Side-chain replacements in a minibinder for a phage head-tail adaptor

The target was a putative SPP1-family phage head-tail adaptor from Bacteroides, possibly one domain of it: MQAGLLREIIRFQESKTQRDELGGFSDNWVDVFSKRADVRFASGNRTLVNGEVFNPLAITCKIRYCRDVHEKMIFIYEGRKYKIISINRDRLQQCTIIQAELINE

The starting binder was a 69-residue miniprotein: SEFELFPFNLNEEMSFEDMVELARRAKEEGISSYKEVARRIFRRFAEKNGRGEDYVEDQLDVFLMLYNQ

A model of the two together, with the target as the first chain:
């Protein structure tokens, strides 16, 4: 896989759930690594085009082959959080293809 | 010991963000060997977090992409 095609950076996080003594839960998302990525949106474009706004709910990220990425992670791209829907590893292309959706909070 | 030649405080457990900031400071200070300094910082973090050399090279690759001159 040619690294020059991976022009974006995405930052992966894992959840660490902490319990307090009062029976509550808190999730603490911690950064674990960044990856170079090719990022594509399901609707084609994320920019305004003559008054149209494309909603980037679905995103496809291509990174180098990586066994450390798993479905329980989230990642941050351009200040937006995405949940991972699926991970497909392609041994022929030596890459990992991640399907993700924008997390609306 | 490996950070004795570089004036960074290593007494506390280093977060991922601390690792990145420390490497960035090495570059900003104009240290001619900043790439090797960054690699050593990433290796220390990787060792403390149970990561291998592939992790170190990945993070260095990202770092150089961000700060490539």
């Amino acid at each position: 896989m040619q690294a020059g095609l991976l022009r974006e950076i995405i930052r992966f996080q894992e959840s660490k759930t902490q319990r307090d003594e009062l029976g509550g839960f808190s999730d603490n998302w911690v950064d674990v690594f960044s990856k170079r990525a090719d990022v594509r949106f399901a609707s084609g474009n994320r920019t305004l085009v003559n008054g149209e706004v494309f909603n980037p709910l679905a995103i496809t990220c291509k990174i180098r082959y990586c066994r450390d990425v798993h479905e329980k992670m989230i990642f941050i791209y351009e200040g937006r959080k995405y949940k991972i829907i699926s991970i497909n590893r392609d041994r022929l292309q030596q890459c990992t293809i991640i399907q993700a959706e924008l997390i609306n909070e | 010991s490996e950070f004795e030649l570089f004036p960074f405080n290593l007494n506390e457990e280093m977060s991922f963000e601390d690792m990145v900031e420390l490497a960035r400071r090495a570059k900003e200070e104009g240290i001619s060997s900043y790439k090797e300094v960054a690699r050593r910082i990433f290796r220390r973090f990787a060792e403390k977090n149970g990561r291998g050399e592939d992790y170190v090279e990945d993070q260095l690759d990202v770092f150089l992409m961000l700060y490539n001159q």

The site lay mostly on the target's strands, where hydrophobic Ile9, Val32 and Phe33 sat among charged and polar residues, including Arg11, Asp31, Ser34, Lys35, Arg36 and Arg64. Target loops at residues 6–7 and 65–68 completed it. The binder faced this surface mainly with helix 3, joined by the start of helix 1 and a loop arginine.

All structures and binding outcomes here were computed, and none was measured. Each design was built on the best one so far, called the template, and compared with it. Replacements were carried forward only when they produced a new template.

Design 1. D61E lengthened an acid in binder helix 3 that formed a salt bridge with the target's Arg36. Predicted binding was essentially unchanged. Glu61 kept that bridge and also reached the target's Arg64, but the added pairing brought no clear gain, perhaps because exposed ion pairs compete with water. The template kept Asp61.

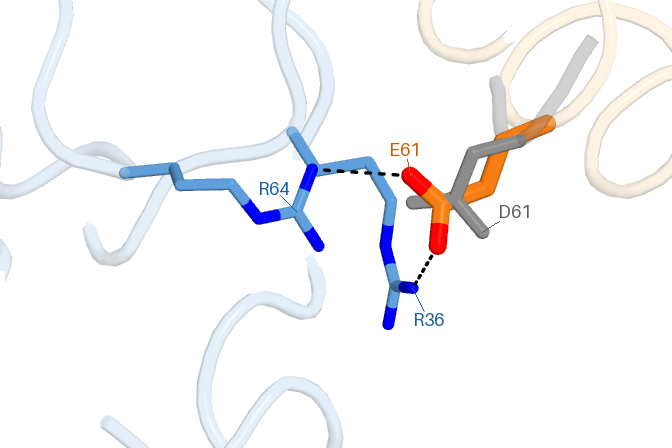
D61E beside the target's Arg36 and Arg64, with the old side chain in gray, the new one in orange and target residues in blue. These views use one predicted model apiece and draw its polar contacts as dashes; the description keeps to bonds found in a majority of the models.

Design 2. L66H replaced a helix 3 leucine that rested against the target's Ile9. It reduced predicted binding, and the binder could no longer be placed reliably. A polar imidazole was probably a poorer partner than leucine for an entirely hydrocarbon side chain.

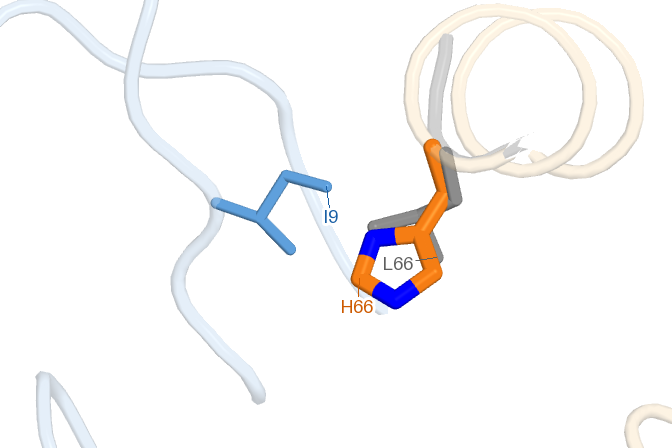
L66H and the target's Ile9.

Design 3. Y55Q+D58F changed two helix 3 residues. Tyr55 lay against the target's Phe33 and hydrogen-bonded to the backbone of its Val32, while Asp58 paired with its Lys35. Predicted binding was sharply reduced, with no dependable model of the complex. Losing the aromatic contact, the salt bridge or both could have been responsible.

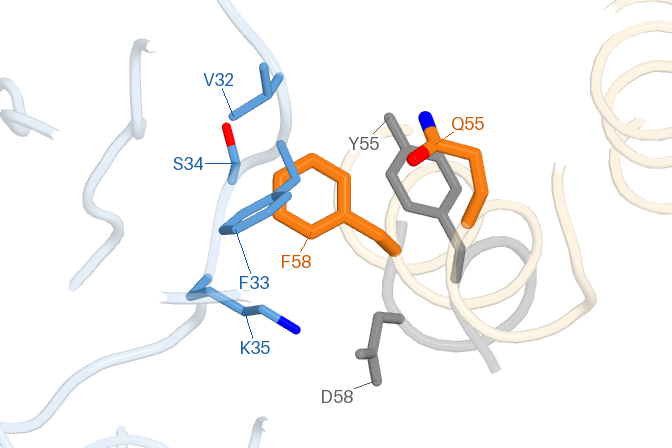
Y55Q+D58F laid onto the template's pose, with the target's Val32, Phe33, Ser34 and Lys35.

Design 4. F16V+R51F altered helix 1, where Phe16 covered the target's Asp31, Val32 and Phe33, and the loop, where Arg51 touched target Phe33 and formed a salt bridge with target Asp68. The pair reduced predicted binding and left the binder's position uncertain. Valine has less reach than phenylalanine, and Phe51 could not pair with an acid, so either might have contributed.

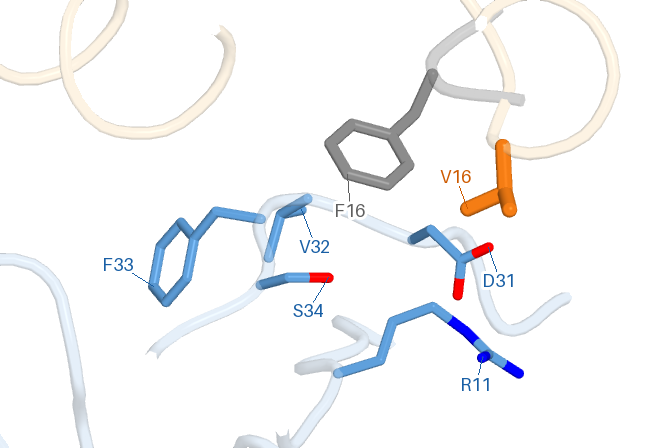
F16V laid onto the template's pose, near the target's Arg11 and Asp31 through Ser34.

Design 5. D58H+M65F replaced, in helix 3, the acid paired with the target's Lys35 and the methionine lying across its Ile9 and Arg36. Predicted binding was reduced, and no trustworthy arrangement emerged. Histidine lacked the negative charge, and a rigid ring may have fitted less readily than flexible methionine, but the two effects were not separated.

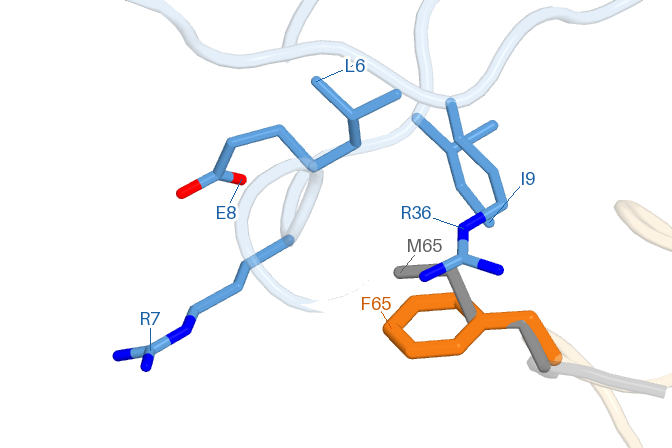
M65F laid onto the template's pose, with the target's Leu6 through Ile9 and Arg36.

Design 6. F16N+Y55K exchanged the two binder rings that met the target's Val32 and Phe33, one from helix 1 and one from helix 3. The result was a large reduction in predicted binding, without a reliable docking position. Polar and charged side chains probably covered this hydrophobic patch poorly, though neither could be blamed individually.

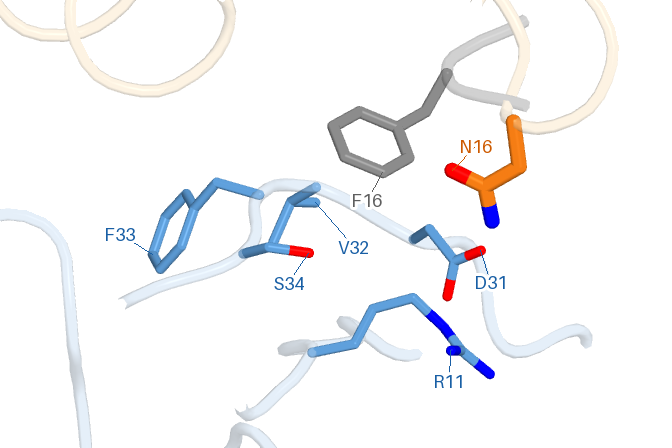
F16N laid onto the template's pose, near the target's Arg11 and Asp31 through Ser34.

Design 7. F16L+Q59P changed Phe16, which lay over target residues 31–33, and Gln59 in helix 3, which touched the target's Phe33 and hydrogen-bonded to its Ser34 backbone. Predicted binding was greatly reduced, and the complex was too uncertain to interpret. Proline could not make glutamine's hydrogen bond and tends to break helices, making it a plausible cause, although Leu16 may have shared the cost.

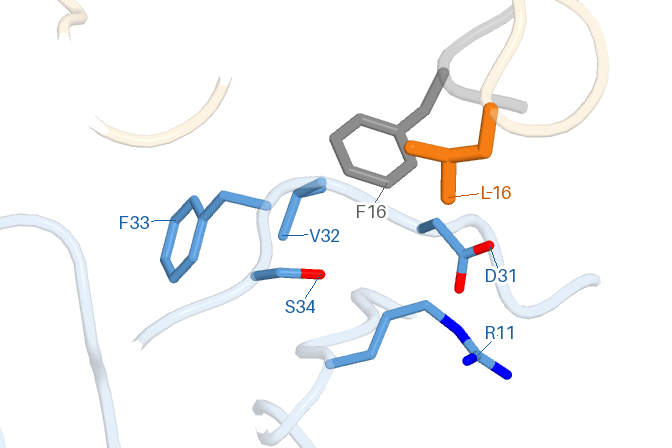
F16L laid onto the template's pose, near the target's Arg11 and Asp31 through Ser34.

Design 8. E13P replaced a glutamate in the binder loop before helix 1 that had no consistent contact with the target. Predicted binding was greatly improved, and this design became the template. Pro13 touched the target's Val32. The binder's Phe16 gave up its packing against target residues 31–33, settled against Ile9 and Arg11, and made a backbone hydrogen bond to Asp31. Proline may have stiffened the loop and helped seat helix 1, and removing an acid near the target's Asp31 may also have helped.

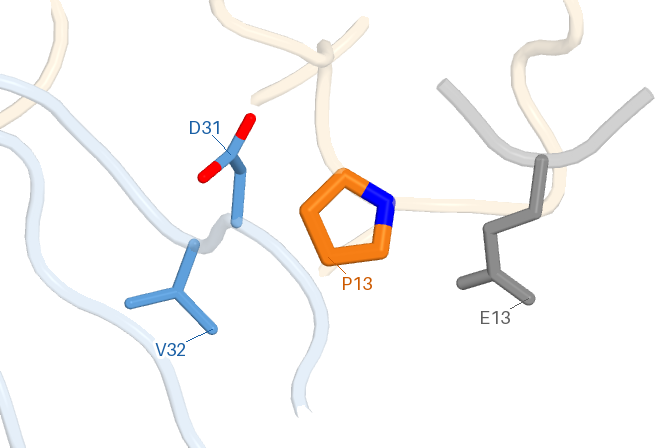
E13P with the target's Asp31 and Val32, the old binder laid onto the new pose.

Design 9. D54E lengthened a helix 3 acid that had no persistent partner on the target. This left predicted binding about the same, so Asp54 stayed. Glu54 touched the target's Cys66 and made a backbone hydrogen bond with its Arg64, but also approached its Asp68. Repulsion between the acids may have offset the new contacts.

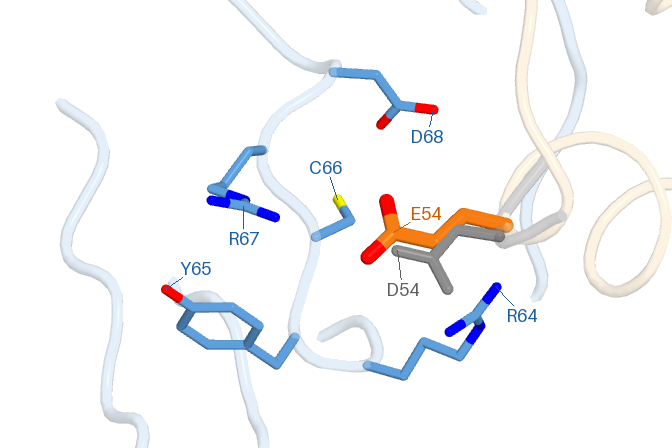
D54E beside the target's Arg64 through Asp68.

Design 10. E57R+D61E changed two acids in helix 3. Glu57 made no regular target contact, while Asp61, in this template, lay against the target's Arg36 and paired with its Arg64. Together they reduced predicted binding. Glu61 kept the salt bridge but lost the Arg36 contact, and Arg57 pressed against the like-charged Arg64. The binder's Pro13 left target Val32, and Phe16 returned to target residues 31–33. D61E had been neutral on the earlier template, but that did not establish which replacement mattered here.

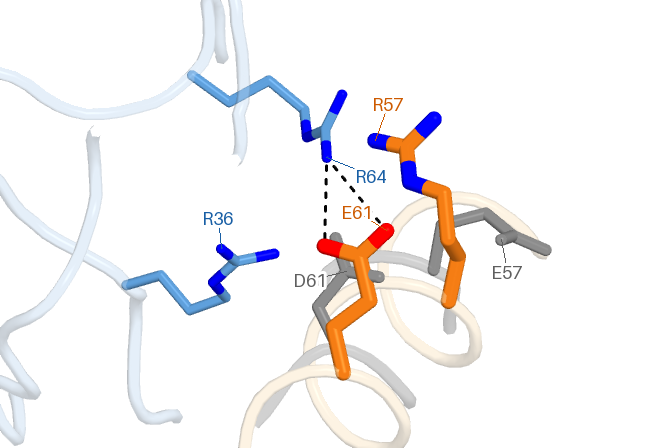
E57R+D61E with the target's Arg36 and Arg64.

Design 11. D58E+Q59H altered the helix 3 neighbors that held the target's Lys35 by a salt bridge and its Ser34 backbone by a hydrogen bond. Predicted binding was strongly reduced, and the binder had no well-defined placement. Glu58 preserved the charge, so the loss suggested a need for the right side-chain length or hydrogen-bond geometry at one or both positions.

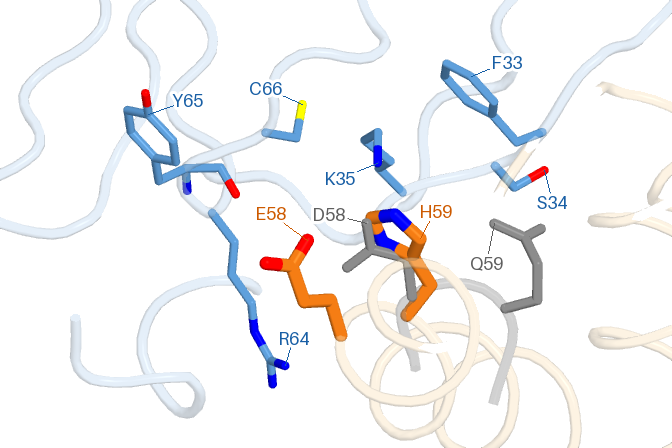
D58E+Q59H laid onto the template's pose, with the target's Phe33 through Lys35 and Arg64 through Cys66.

Design 12. P13R+S15F replaced two binder loop residues, the proline touching the target's Val32 and a serine that only grazed its Asp31. A steep reduction in predicted binding followed, with no credible bound arrangement. The loop may have lost proline's rigidity, or the bulky Phe15 may have disturbed the start of helix 1.

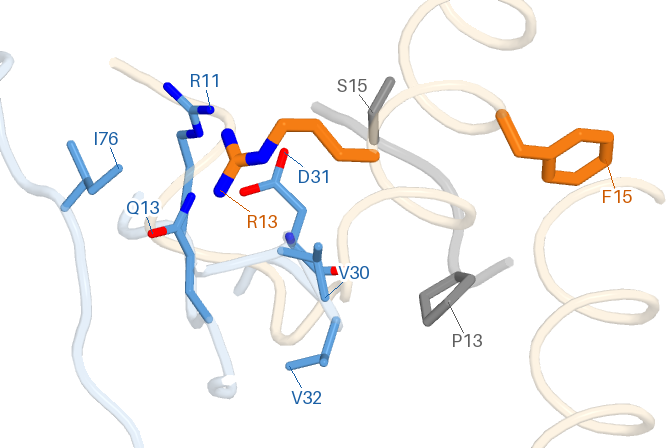
P13R+S15F laid onto the template's pose, near the target's Arg11, Gln13, Val30 through Val32 and Ile76.

Design 13. P13E+Y55F restored the loop glutamate in place of the proline touching target Val32, and removed the hydroxyl from the helix 3 ring lying on target Phe33. Predicted binding was roughly unchanged, and the template was retained. Glu13 had no stable partner and Phe55 kept the ring contact. The binder's Phe16 moved back to target residues 31–33, losing its Ile9 contact and backbone hydrogen bond. This design differed from the start only by Y55F, yet matched the much better template, which suggested that Phe55 made up for the missing proline. The contacts did not show how.

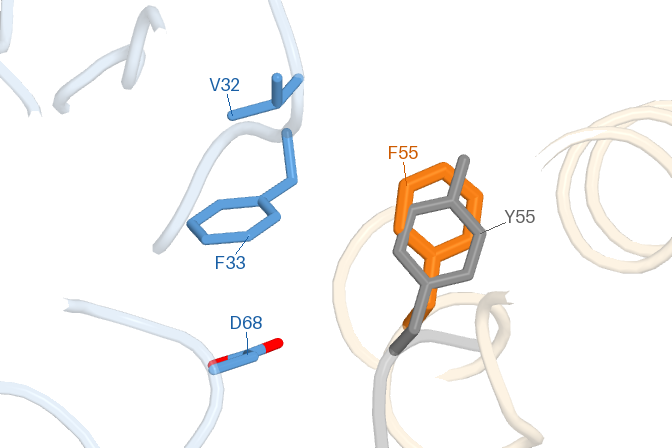
Y55F with the target's Val32, Phe33 and Asp68.

Design 14. D61Q put a neutral amide in place of the helix 3 acid that touched the target's Arg36 and paired with its Arg64. Predicted binding was markedly reduced. Gln61 still touched Arg36, but the salt bridge was gone, and the binder's Pro13 and Phe16 shifted as in design 10. Since the similarly sized glutamate had been tolerated in design 1, charge appeared to matter more than length here.

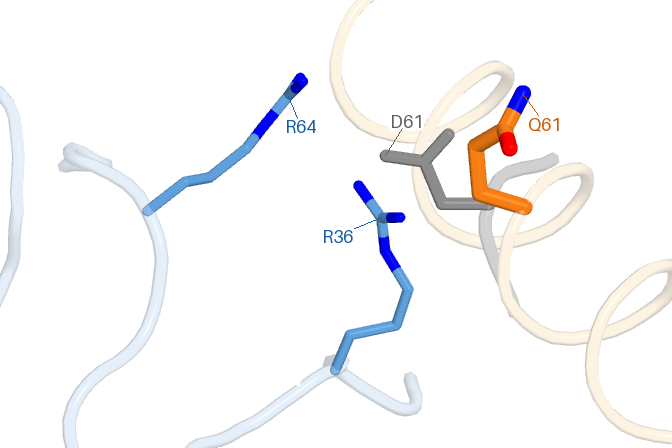
D61Q between the target's Arg36 and Arg64.

Design 15. E17L replaced a helix 1 glutamate that, in this template, formed a salt bridge with the target's Arg11 while sitting near its Asp31. It greatly reduced predicted binding. Leu17 lay against Arg11, the binder's Pro13 lost target Val32, and Phe16 slid back to target residues 31–33. The salt bridge was apparently worth more than relief from the neighboring negative charge.

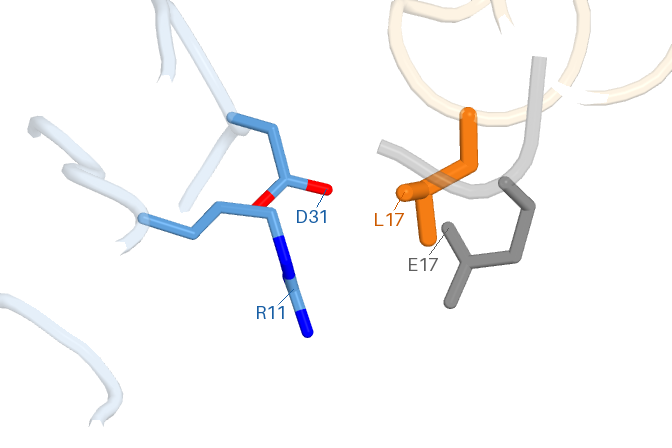
E17L with the target's Arg11 and Asp31.

Design 16. Y55M substituted a flexible chain for the helix 3 ring resting on the target's Phe33. Predicted binding was reduced. Met55 still reached Phe33, while the binder's Pro13 and Phe16 shifted as in design 15. Taken with design 13, this suggested that a flat aromatic ring suited the position better than a hydrophobic chain did.

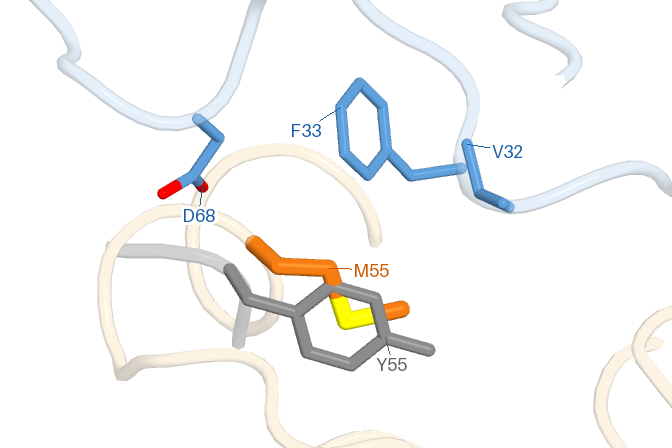
Y55M with the target's Val32, Phe33 and Asp68.

Design 17. F16P replaced the helix 1 residue that lay against the target's Ile9 and Arg11 and made a backbone hydrogen bond to its Asp31. The reduction in predicted binding was large. Pro16 still touched Ile9 and Arg11, but the hydrogen bond disappeared. The binder's Pro13 now touched target Asp31, and Arg51 left target Phe33. Proline has no backbone NH to donate and covers less surface than phenylalanine, and both probably counted.

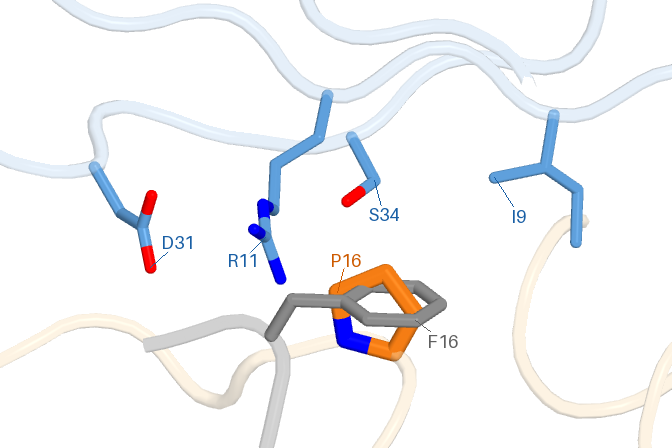
F16P with the target's Ile9, Arg11, Asp31 and Ser34.

Design 18. E17D+M65L shortened the helix 1 acid paired with the target's Arg11 and replaced the helix 3 methionine spanning its Arg7, Ile9 and Arg36. Predicted binding was heavily reduced, and the binder's location was unresolved. Both replacements kept the chemical class but shortened the reach, which may have broken the salt bridge, loosened the packing or both.

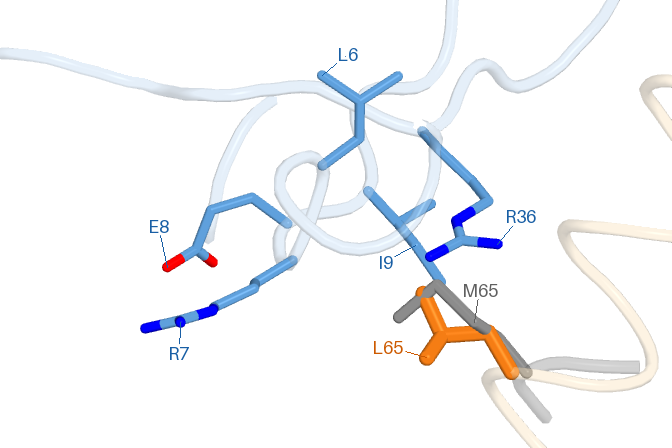
M65L laid onto the template's pose, with the target's Leu6 through Ile9 and Arg36.

Design 19. F42L+E57R changed a phenylalanine in helix 2 and a glutamate in helix 3, neither of which had a lasting target contact. Predicted binding was improved, and both were carried forward. Leu42 remained out of contact. Arg57 lay against the target's Arg64, despite their like charges, and hydrogen-bonded to the backbone of its Tyr65. The binder's Asp54 reached target Cys66, Asp58 came near target Asp68, and Pro13 left target Val32. The new hydrogen bond may have helped, or Leu42 may have adjusted the binder's internal packing. Because E57R also appeared in the less favorable design 10, it could not be credited alone.

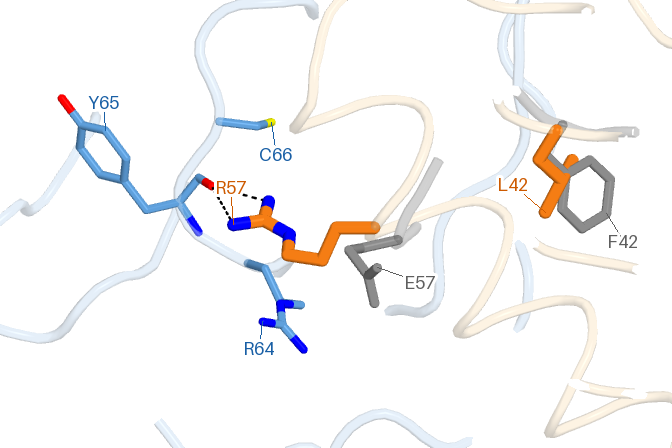
F42L+E57R, with the target's Arg64, Tyr65 and Cys66.

Design 19 was the best overall. It carried E13P+F42L+E57R, had a confidently modelled interface, and showed greatly improved predicted binding over the start.

Its sequence was: SEFELFPFNLNEPMSFEDMVELARRAKEEGISSYKEVARRILRRFAEKNGRGEDYVRDQLDVFLMLYNQ

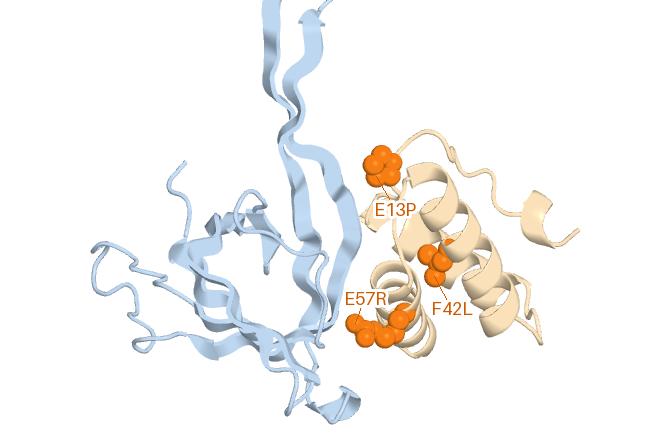
The final complex, with the target in pale blue, the binder in pale orange and the side chains that differ from the start as orange spheres.

The predictions favored a binder that covered the target's exposed hydrophobic residues and paired acids with the basic residues around them. Target Phe33 was best met by an aromatic ring at binder position 55, either tyrosine or phenylalanine. Target Ile9 was covered by the binder's Phe16, Val62, Met65 and Leu66. The acids at binder positions 17 and 61, facing target Arg11 and Arg64, had the clearest support, since a neutral replacement of either alone was very costly. Asp58, facing target Lys35, and Gln59, bonded to the target's Ser34 backbone, also seemed worth keeping, though they were changed only in pairs.

At the edges, the predictions favored proline at binder position 13, probably more for loop shape than for its Val32 contact, which the best design lacked. They also favored Leu42 with Arg57, as a pair alongside Asp61. They disfavored proline at position 16, histidine at 66, methionine at 55, and paired replacements that removed the interface rings or shortened the side chains at 17 and 65. Lengthening an acid at 54 or 61 merely to add contacts gave no predicted benefit.